Interviewer: The target is the HalOD1 output domain-containing protein from Haloarcula: MTTSSGGSEGFRVGAGESPGDAVLRCVAAEKGCEVLDLAPLQDTIDVHALDQLFEAPGVEALEFSYEGFDVSVEPDRIYLTEQQ

The starting nanobody, numbered sequentially along its chain, is: EVQLVESGGGLVQPGGSLRLSCAASGSTANISVKAWYRQAPGKGRELVAGIFRQGTEFYADSVKGRFTISRDNAKNTLYLQMNSLRPEDTAVYYCAFLKYDYYRDYLLDYWGQGTLVTVSS

A model of the two together, with the target as the first chain:
Amino acid sequence: MTTSSGGSEGFRVGAGESPGDAVLRCVAAEKGCEVLDLAPLQDTIDVHALDQLFEAPGVEALEFSYEGFDVSVEPDRIYLTEQQ
Amino acid sequence: EVQLVESGGGLVQPGGSLRLSCAASGSTANISVKAWYRQAPGKGRELVAGIFRQGTEFYADSVKGRFTISRDNAKNTLYLQMNSLRPEDTAVYYCAFLKYDYYRDYLLDYWGQGTLVTVSS
Repeated sequence: MTTSSGGSEGFRVGAGESPGDAVLRCVAAEKGCEVLDLAPLQDTIDVHALDQLFEAPGVEALEFSYEGFDVSVEPDRIYLTEQQ
Repeated sequence: EVQLVESGGGLVQPGGSLRLSCAASGSTANISVKAWYRQAPGKGRELVAGIFRQGTEFYADSVKGRFTISRDNAKNTLYLQMNSLRPEDTAVYYCAFLKYDYYRDYLLDYWGQGTLVTVSS
């Protein structure tokens, strides 16, 4: 729907970038911190399983909570909504 | 080996509720994701909801706020509570257990036989 260039919502998943790595990059950017400052994503989800879920048909989007955000993952985009 | 048996499907009116169950047997250690998928007539199978081994839940946008996934570790059972059902939720619902295989770098998948949910006015 929208590209990641429009503000604090929506980020493109980069060419050659896994969905898991994109989540880390986007959350760190939104919080204004380094990826190393975040809780390990592997403690929240199985990162390899997340990446592999999108290799199969039938998965359009997934949403989960991480680092104070509702994270929505699509094959080529990440959307972040801050939880209040 | 893992075997999955779904139950709880049936006919329900719009706005109604159903609770699906998936009883698992066999070796379920190291399952990365436990999930529900559905397949409507004439459509492909789509993800409905899942729960990672770590306990984190995820949902398709179309069911978010209406469906709740849960598990009972002691009974080795996965559940899907479906509220505010709509005609477009009509589908065969499948339980799936997915294990990431580090050696082969893909998900091994185990599926139940499916349970039919019909939402009809």

Designer: Every structure and binding effect here is predicted by computer, not measured in a laboratory.

Interviewer: Is the F52Y variant worse at binding than the starting parent?

Designer: Yes, it is predicted to be far worse. The binder's F52, in CDR2, rests against target I45, D46 and L50. Tyrosine yields no reliable complex, so there are no new contacts to read. Its hydroxyl may be hard to accommodate on this largely nonpolar patch.

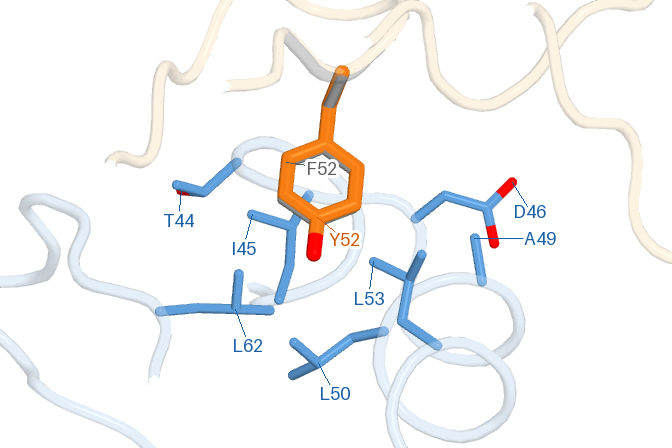
F52Y is overlaid on the parent's pose near target I45, D46 and L50, with the old side chain gray, the new one orange and target residues blue. Dashes in these pictures mark polar contacts in a single prediction; the text follows the consensus of the predictions, so the two can differ.

Interviewer: Does F52W+Y100N impair binding?

Designer: Yes, severely, according to the prediction. Tryptophan leaves target D46, reaches L53 and F64, and hydrogen-bonds to the E63 backbone. In CDR3, Y100 lies against target H48 and Q52, whereas asparagine meets D46 instead. The binder also loses T56's packing and L47's backbone hydrogen bond to target G58. Either change could be responsible.

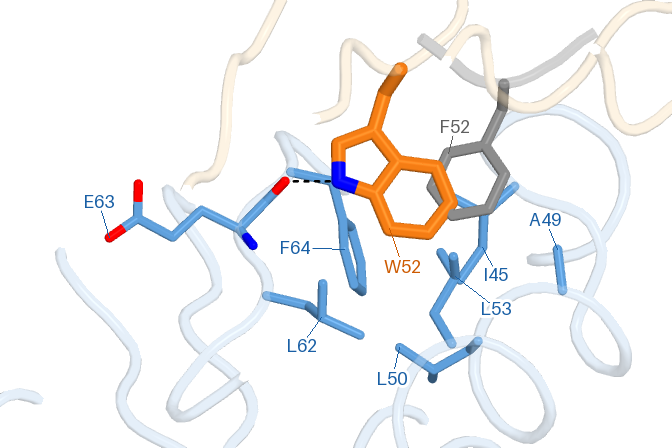
F52W is shown with target I45, L50, L53, E63 and F64.

Interviewer: I'm worried L98Y might wreck binding. Should I be?

Designer: No, predicted binding is about the same. This CDR3 leucine only grazes target L53, while tyrosine settles against it. The binder's Y100 gains a hydrogen bond to target H48 but leaves Q52, and F52 leaves target L50. Gains and losses may cancel, and the parent stays.

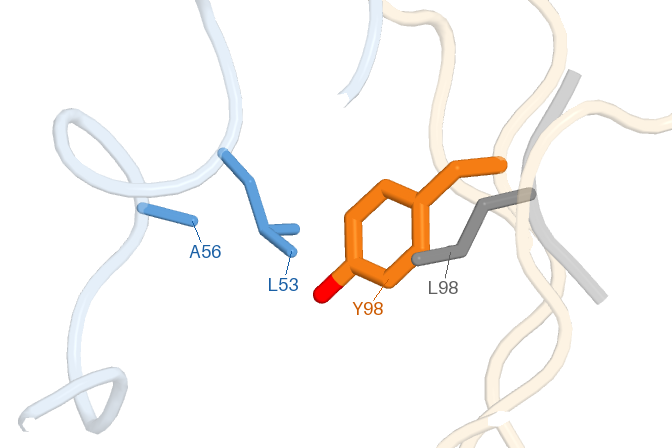
L98Y is shown with target L53 and A56.

Interviewer: Which binds more tightly, the Y100W variant or the parent?

Designer: The parent is expected to. Tryptophan keeps tyrosine's contacts with target H48 and Q52, but the binder's L107 leaves target A49 and L53, and the backbone bond to target G58 goes. Although the binder's F58 picks up target L53, the larger ring seems to unsettle the fit.

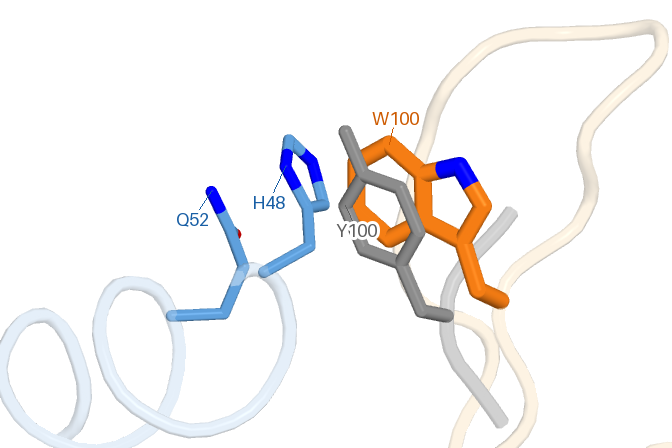
Y100W is shown with target H48 and Q52.

Interviewer: Is F52W+E57L a weaker binder than the parent?

Designer: Yes, it is modelled as weaker. Tryptophan keeps phenylalanine's partners and adds target A49 and L53, while CDR2 position 57 stays at the fringe, near target E63. The contacts don't explain the decline. Both variants containing W52 fare worse, which casts suspicion on it without isolating it.

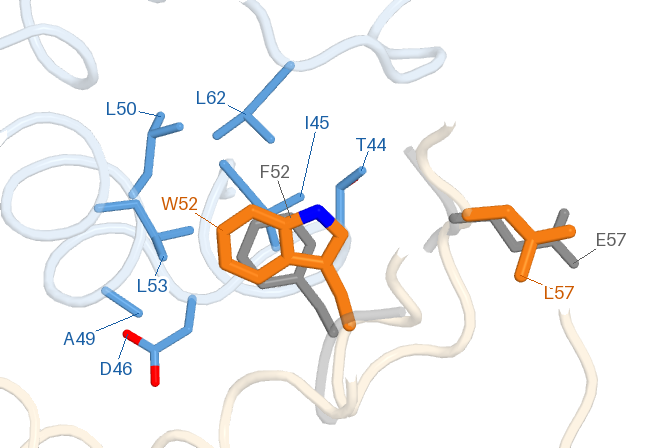
F52W+E57L is shown with target I45, D46, A49, L50 and L53.

Interviewer: Does E57S+Y59Q harm binding?

Designer: No, binding is predicted to stay intact. Both CDR2 positions merely skim the target before and after, 57 at E63 and F64, and 59 at A61, L62 and E63. That probably explains the tolerance, even though the binder's T56 loses target F64. Neither change is kept.

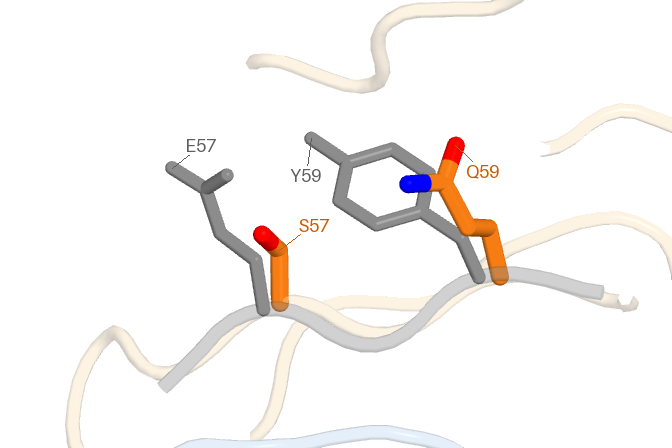
E57S+Y59Q is shown, with no target residue close enough to draw.

Interviewer: Should I worry about T56N+F58L?

Designer: Yes, predicted binding falls sharply. In the parent's CDR2, T56 hydrogen-bonds to the target's T44 backbone and nestles against T44, I45 and F64, while F58 covers target L62. The variant has no dependable placement. Losing threonine's methyl group, the aromatic ring or both could loosen this nonpolar fit.

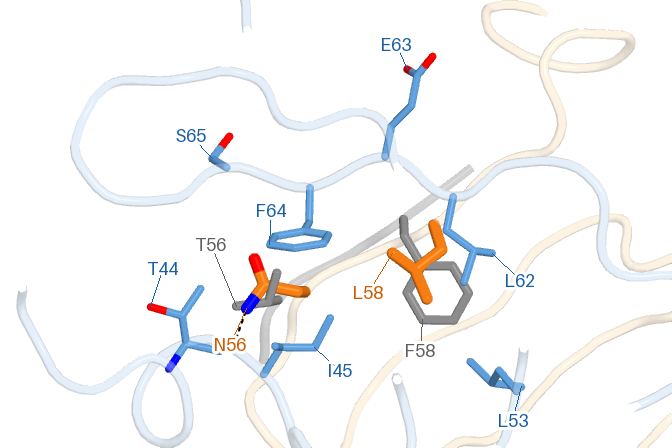
T56N+F58L is shown with target T44, I45, L62 and F64.

Interviewer: Compare F58L+R104L with the parent. Which holds the target more tightly?

Designer: The parent, in the prediction. L58 still meets target L62, and CDR3 position 104 has no consistent contact either way. However, the binder's L47 loses target G58 and V59, and L107 loses target L53. The smaller side chain at 58 is the likelier cause. This milder decline also suggests that T56N adds damage in the previous variant.

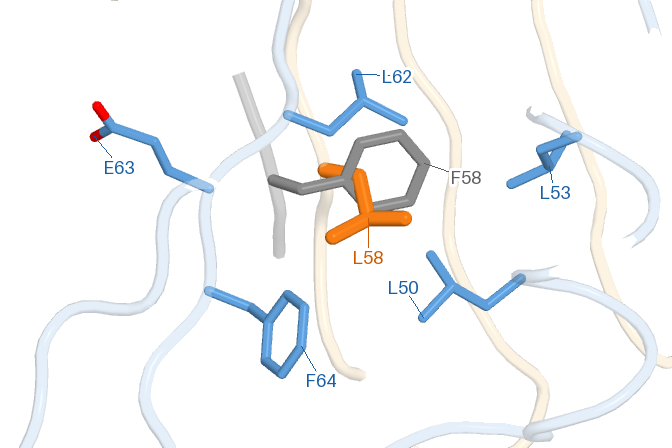
F58L is shown with target L50, L53, L62 and F64.

Interviewer: Is F52T worse at binding than the parent?

Designer: Yes, far worse by prediction, and no trustworthy complex emerges. Small, polar threonine probably cannot cover target I45 and L50 as the ring does.

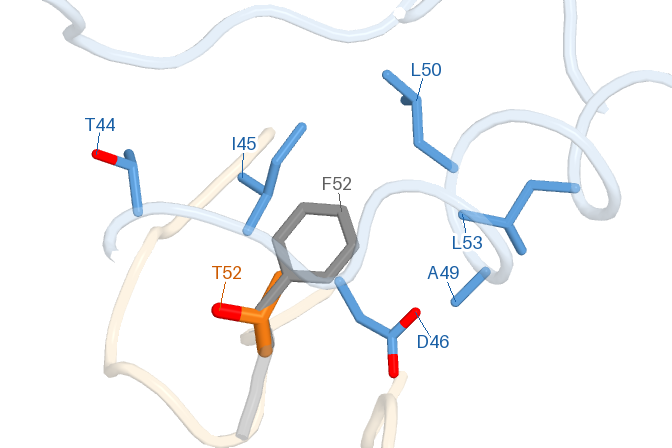
F52T is overlaid on the parent's pose near target I45, D46 and L50.

Interviewer: Does F52V impair binding?

Designer: Yes, the predicted loss is large, again without a reliable pose. Valine resembles threonine in shape but is nonpolar, so removing the hydroxyl is not enough. It likely lacks the reach to target I45 and L50.

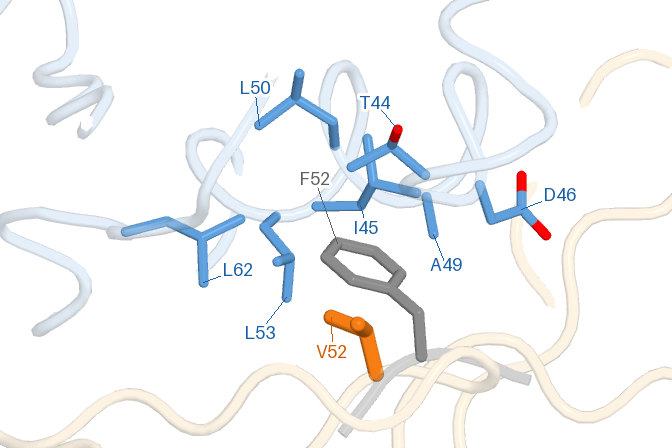
F52V is shown with target I45, D46 and L50.

Interviewer: Might F52L wreck binding?

Designer: Yes, binding is expected to worsen greatly, and the placement is uncertain. Leucine is longer than valine but has no flat face. Taken together, the variants suggest that the patch around target I45 and L50 wants phenylalanine's particular size and shape, without an added polar group.

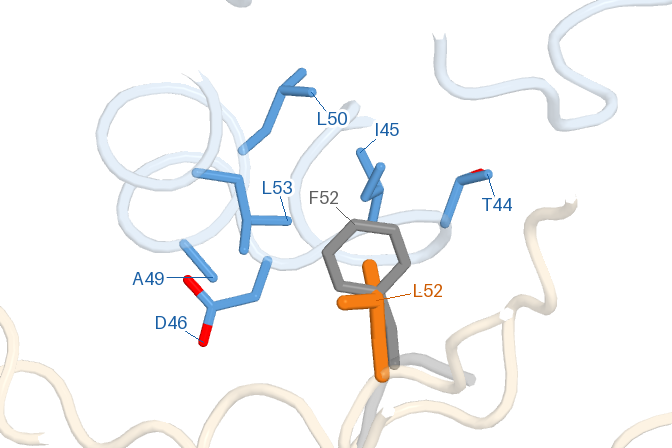
F52L is shown with target I45, D46, A49 and L50.

Interviewer: Which binds more tightly, V33I or the parent?

Designer: V33I is predicted to. The CDR1 valine only brushes A49 and L53 on a target helix, while isoleucine sits against both. Its extra carbon plausibly fills a small nonpolar gap, and the other contacts hold. This variant becomes the parent.

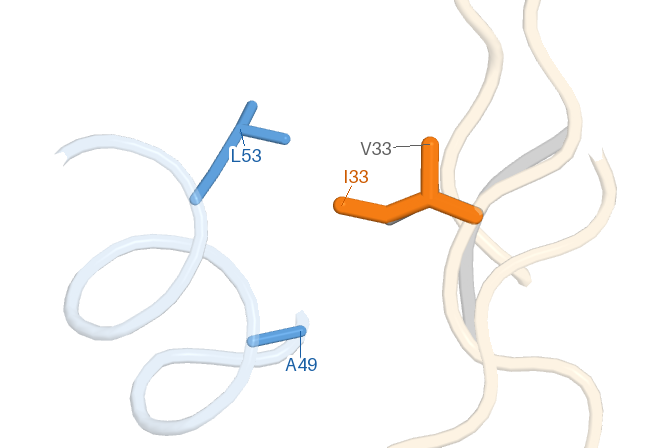
V33I is shown with target A49 and L53.

Interviewer: Is E57I+Y106D a weaker binder than this parent?

Designer: No, they are predicted to be comparable. Position 57 still grazes target E63, though no longer F64, and CDR3 position 106 grazes target Q52 as either residue. Both seem too peripheral for these swaps in charge to matter. The parent stays.

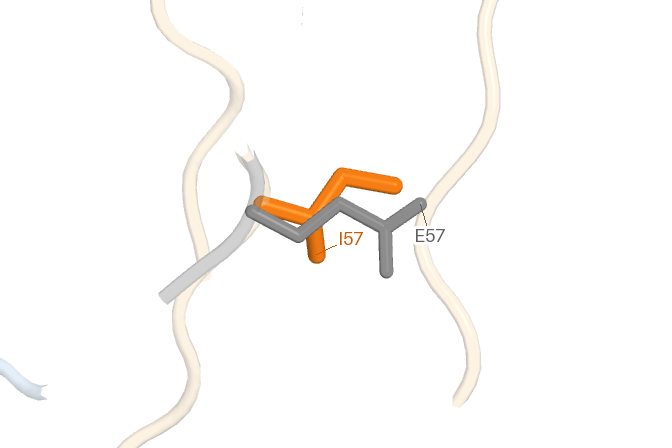
E57I is shown, with no target residue near enough to draw.

Interviewer: Does Y106R hurt binding?

Designer: No, computed binding is about unchanged. Arginine, like tyrosine, makes only glancing contact with target Q52. With either charge tolerated, this position probably contributes little, and the change is not kept.

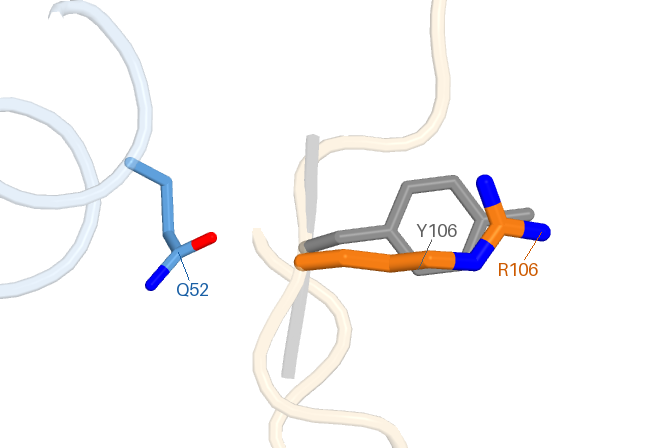
Y106R is shown with target Q52.

Interviewer: I'm worried about R53I. Should I be?

Designer: No, it seems to leave predicted binding alone. The CDR2 arginine forms a salt bridge with target D46, and isoleucine has no lasting contact. Salt bridges often yield little when water competes for the charges, which may apply here. The parent keeps R53.

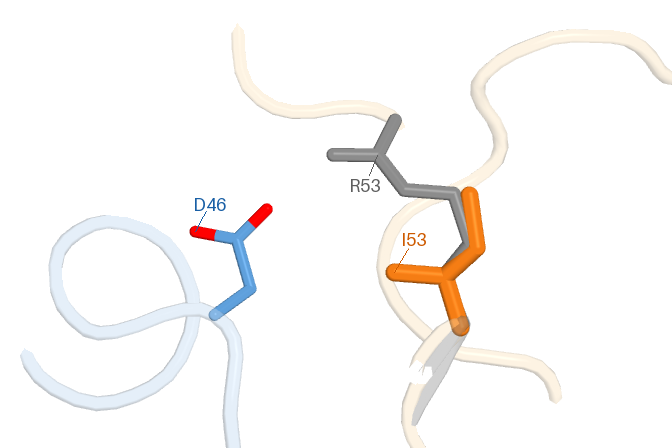
R53I is shown with target D46.

Interviewer: Compare F58Y+Y106T with the parent. Which binds more tightly?

Designer: The variant does, in the prediction. The parent's F58 touches target L53 and L62. Tyrosine leaves L53, spreads over target V59, E60, A61 and L62, and hydrogen-bonds to the E60 backbone. The binder's D61 also gains a hydrogen bond with E60, its F52 trades target D46 for A49, and Q54 settles against D46. Its L47 loses target G58 and V59.

T106 still only skims target Q52, so Y58 is the likelier contributor, though it is never tried alone. Both changes are kept.

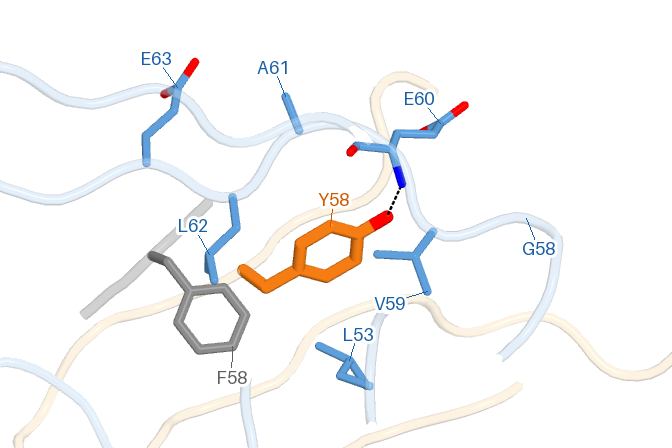
F58Y is shown with target L53, V59, E60, A61 and L62.

Interviewer: Which design is best overall?

Designer: V33I+F58Y+Y106T, which is predicted to bind far better than the start, with a confidently modelled interface: EVQLVESGGGLVQPGGSLRLSCAASGSTANISIKAWYRQAPGKGRELVAGIFRQGTEYYADSVKGRFTISRDNAKNTLYLQMNSLRPEDTAVYYCAFLKYDYYRDTLLDYWGQGTLVTVSS

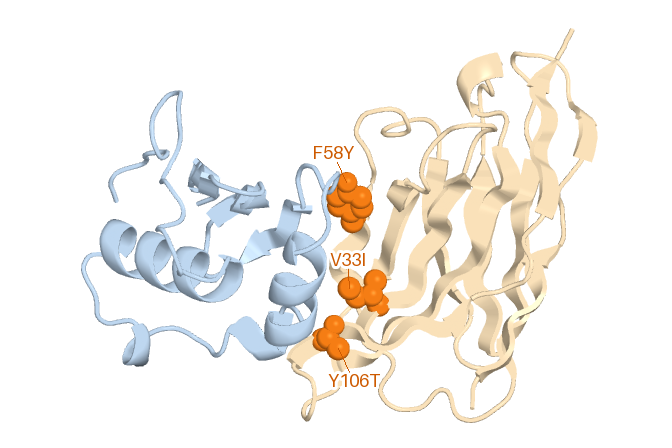
The final complex shows the target in pale blue and the binder in pale orange, with the side chains changed by V33I+F58Y+Y106T as orange spheres.

Interviewer: What does this target want from a binder?

Designer: The predictions favor a closely fitted nonpolar center. That means phenylalanine at binder position 52, over target I45, A49, L50, L53 and L62, and isoleucine at 33, against target A49 and L53. At 58 they favor an aromatic ring, apparently best as tyrosine, which can bond to the target's E60 backbone.

Around that center, the favored design keeps S32 hydrogen-bonded to target D46, and Q54 and T56 bonded to the target backbone between Q42 and D46. It also keeps Y100 against target H48 and Q52, and L107 against target A49 and Q52.

Binder positions 53, 57, 59 and 106 look tolerant. The predictions argue against replacing F52, enlarging Y100 to tryptophan and, less certainly, shrinking position 58 or putting asparagine at 56. Added bulk seems useful where it fills a gap, and a new contact alone is no promise of tighter predicted binding.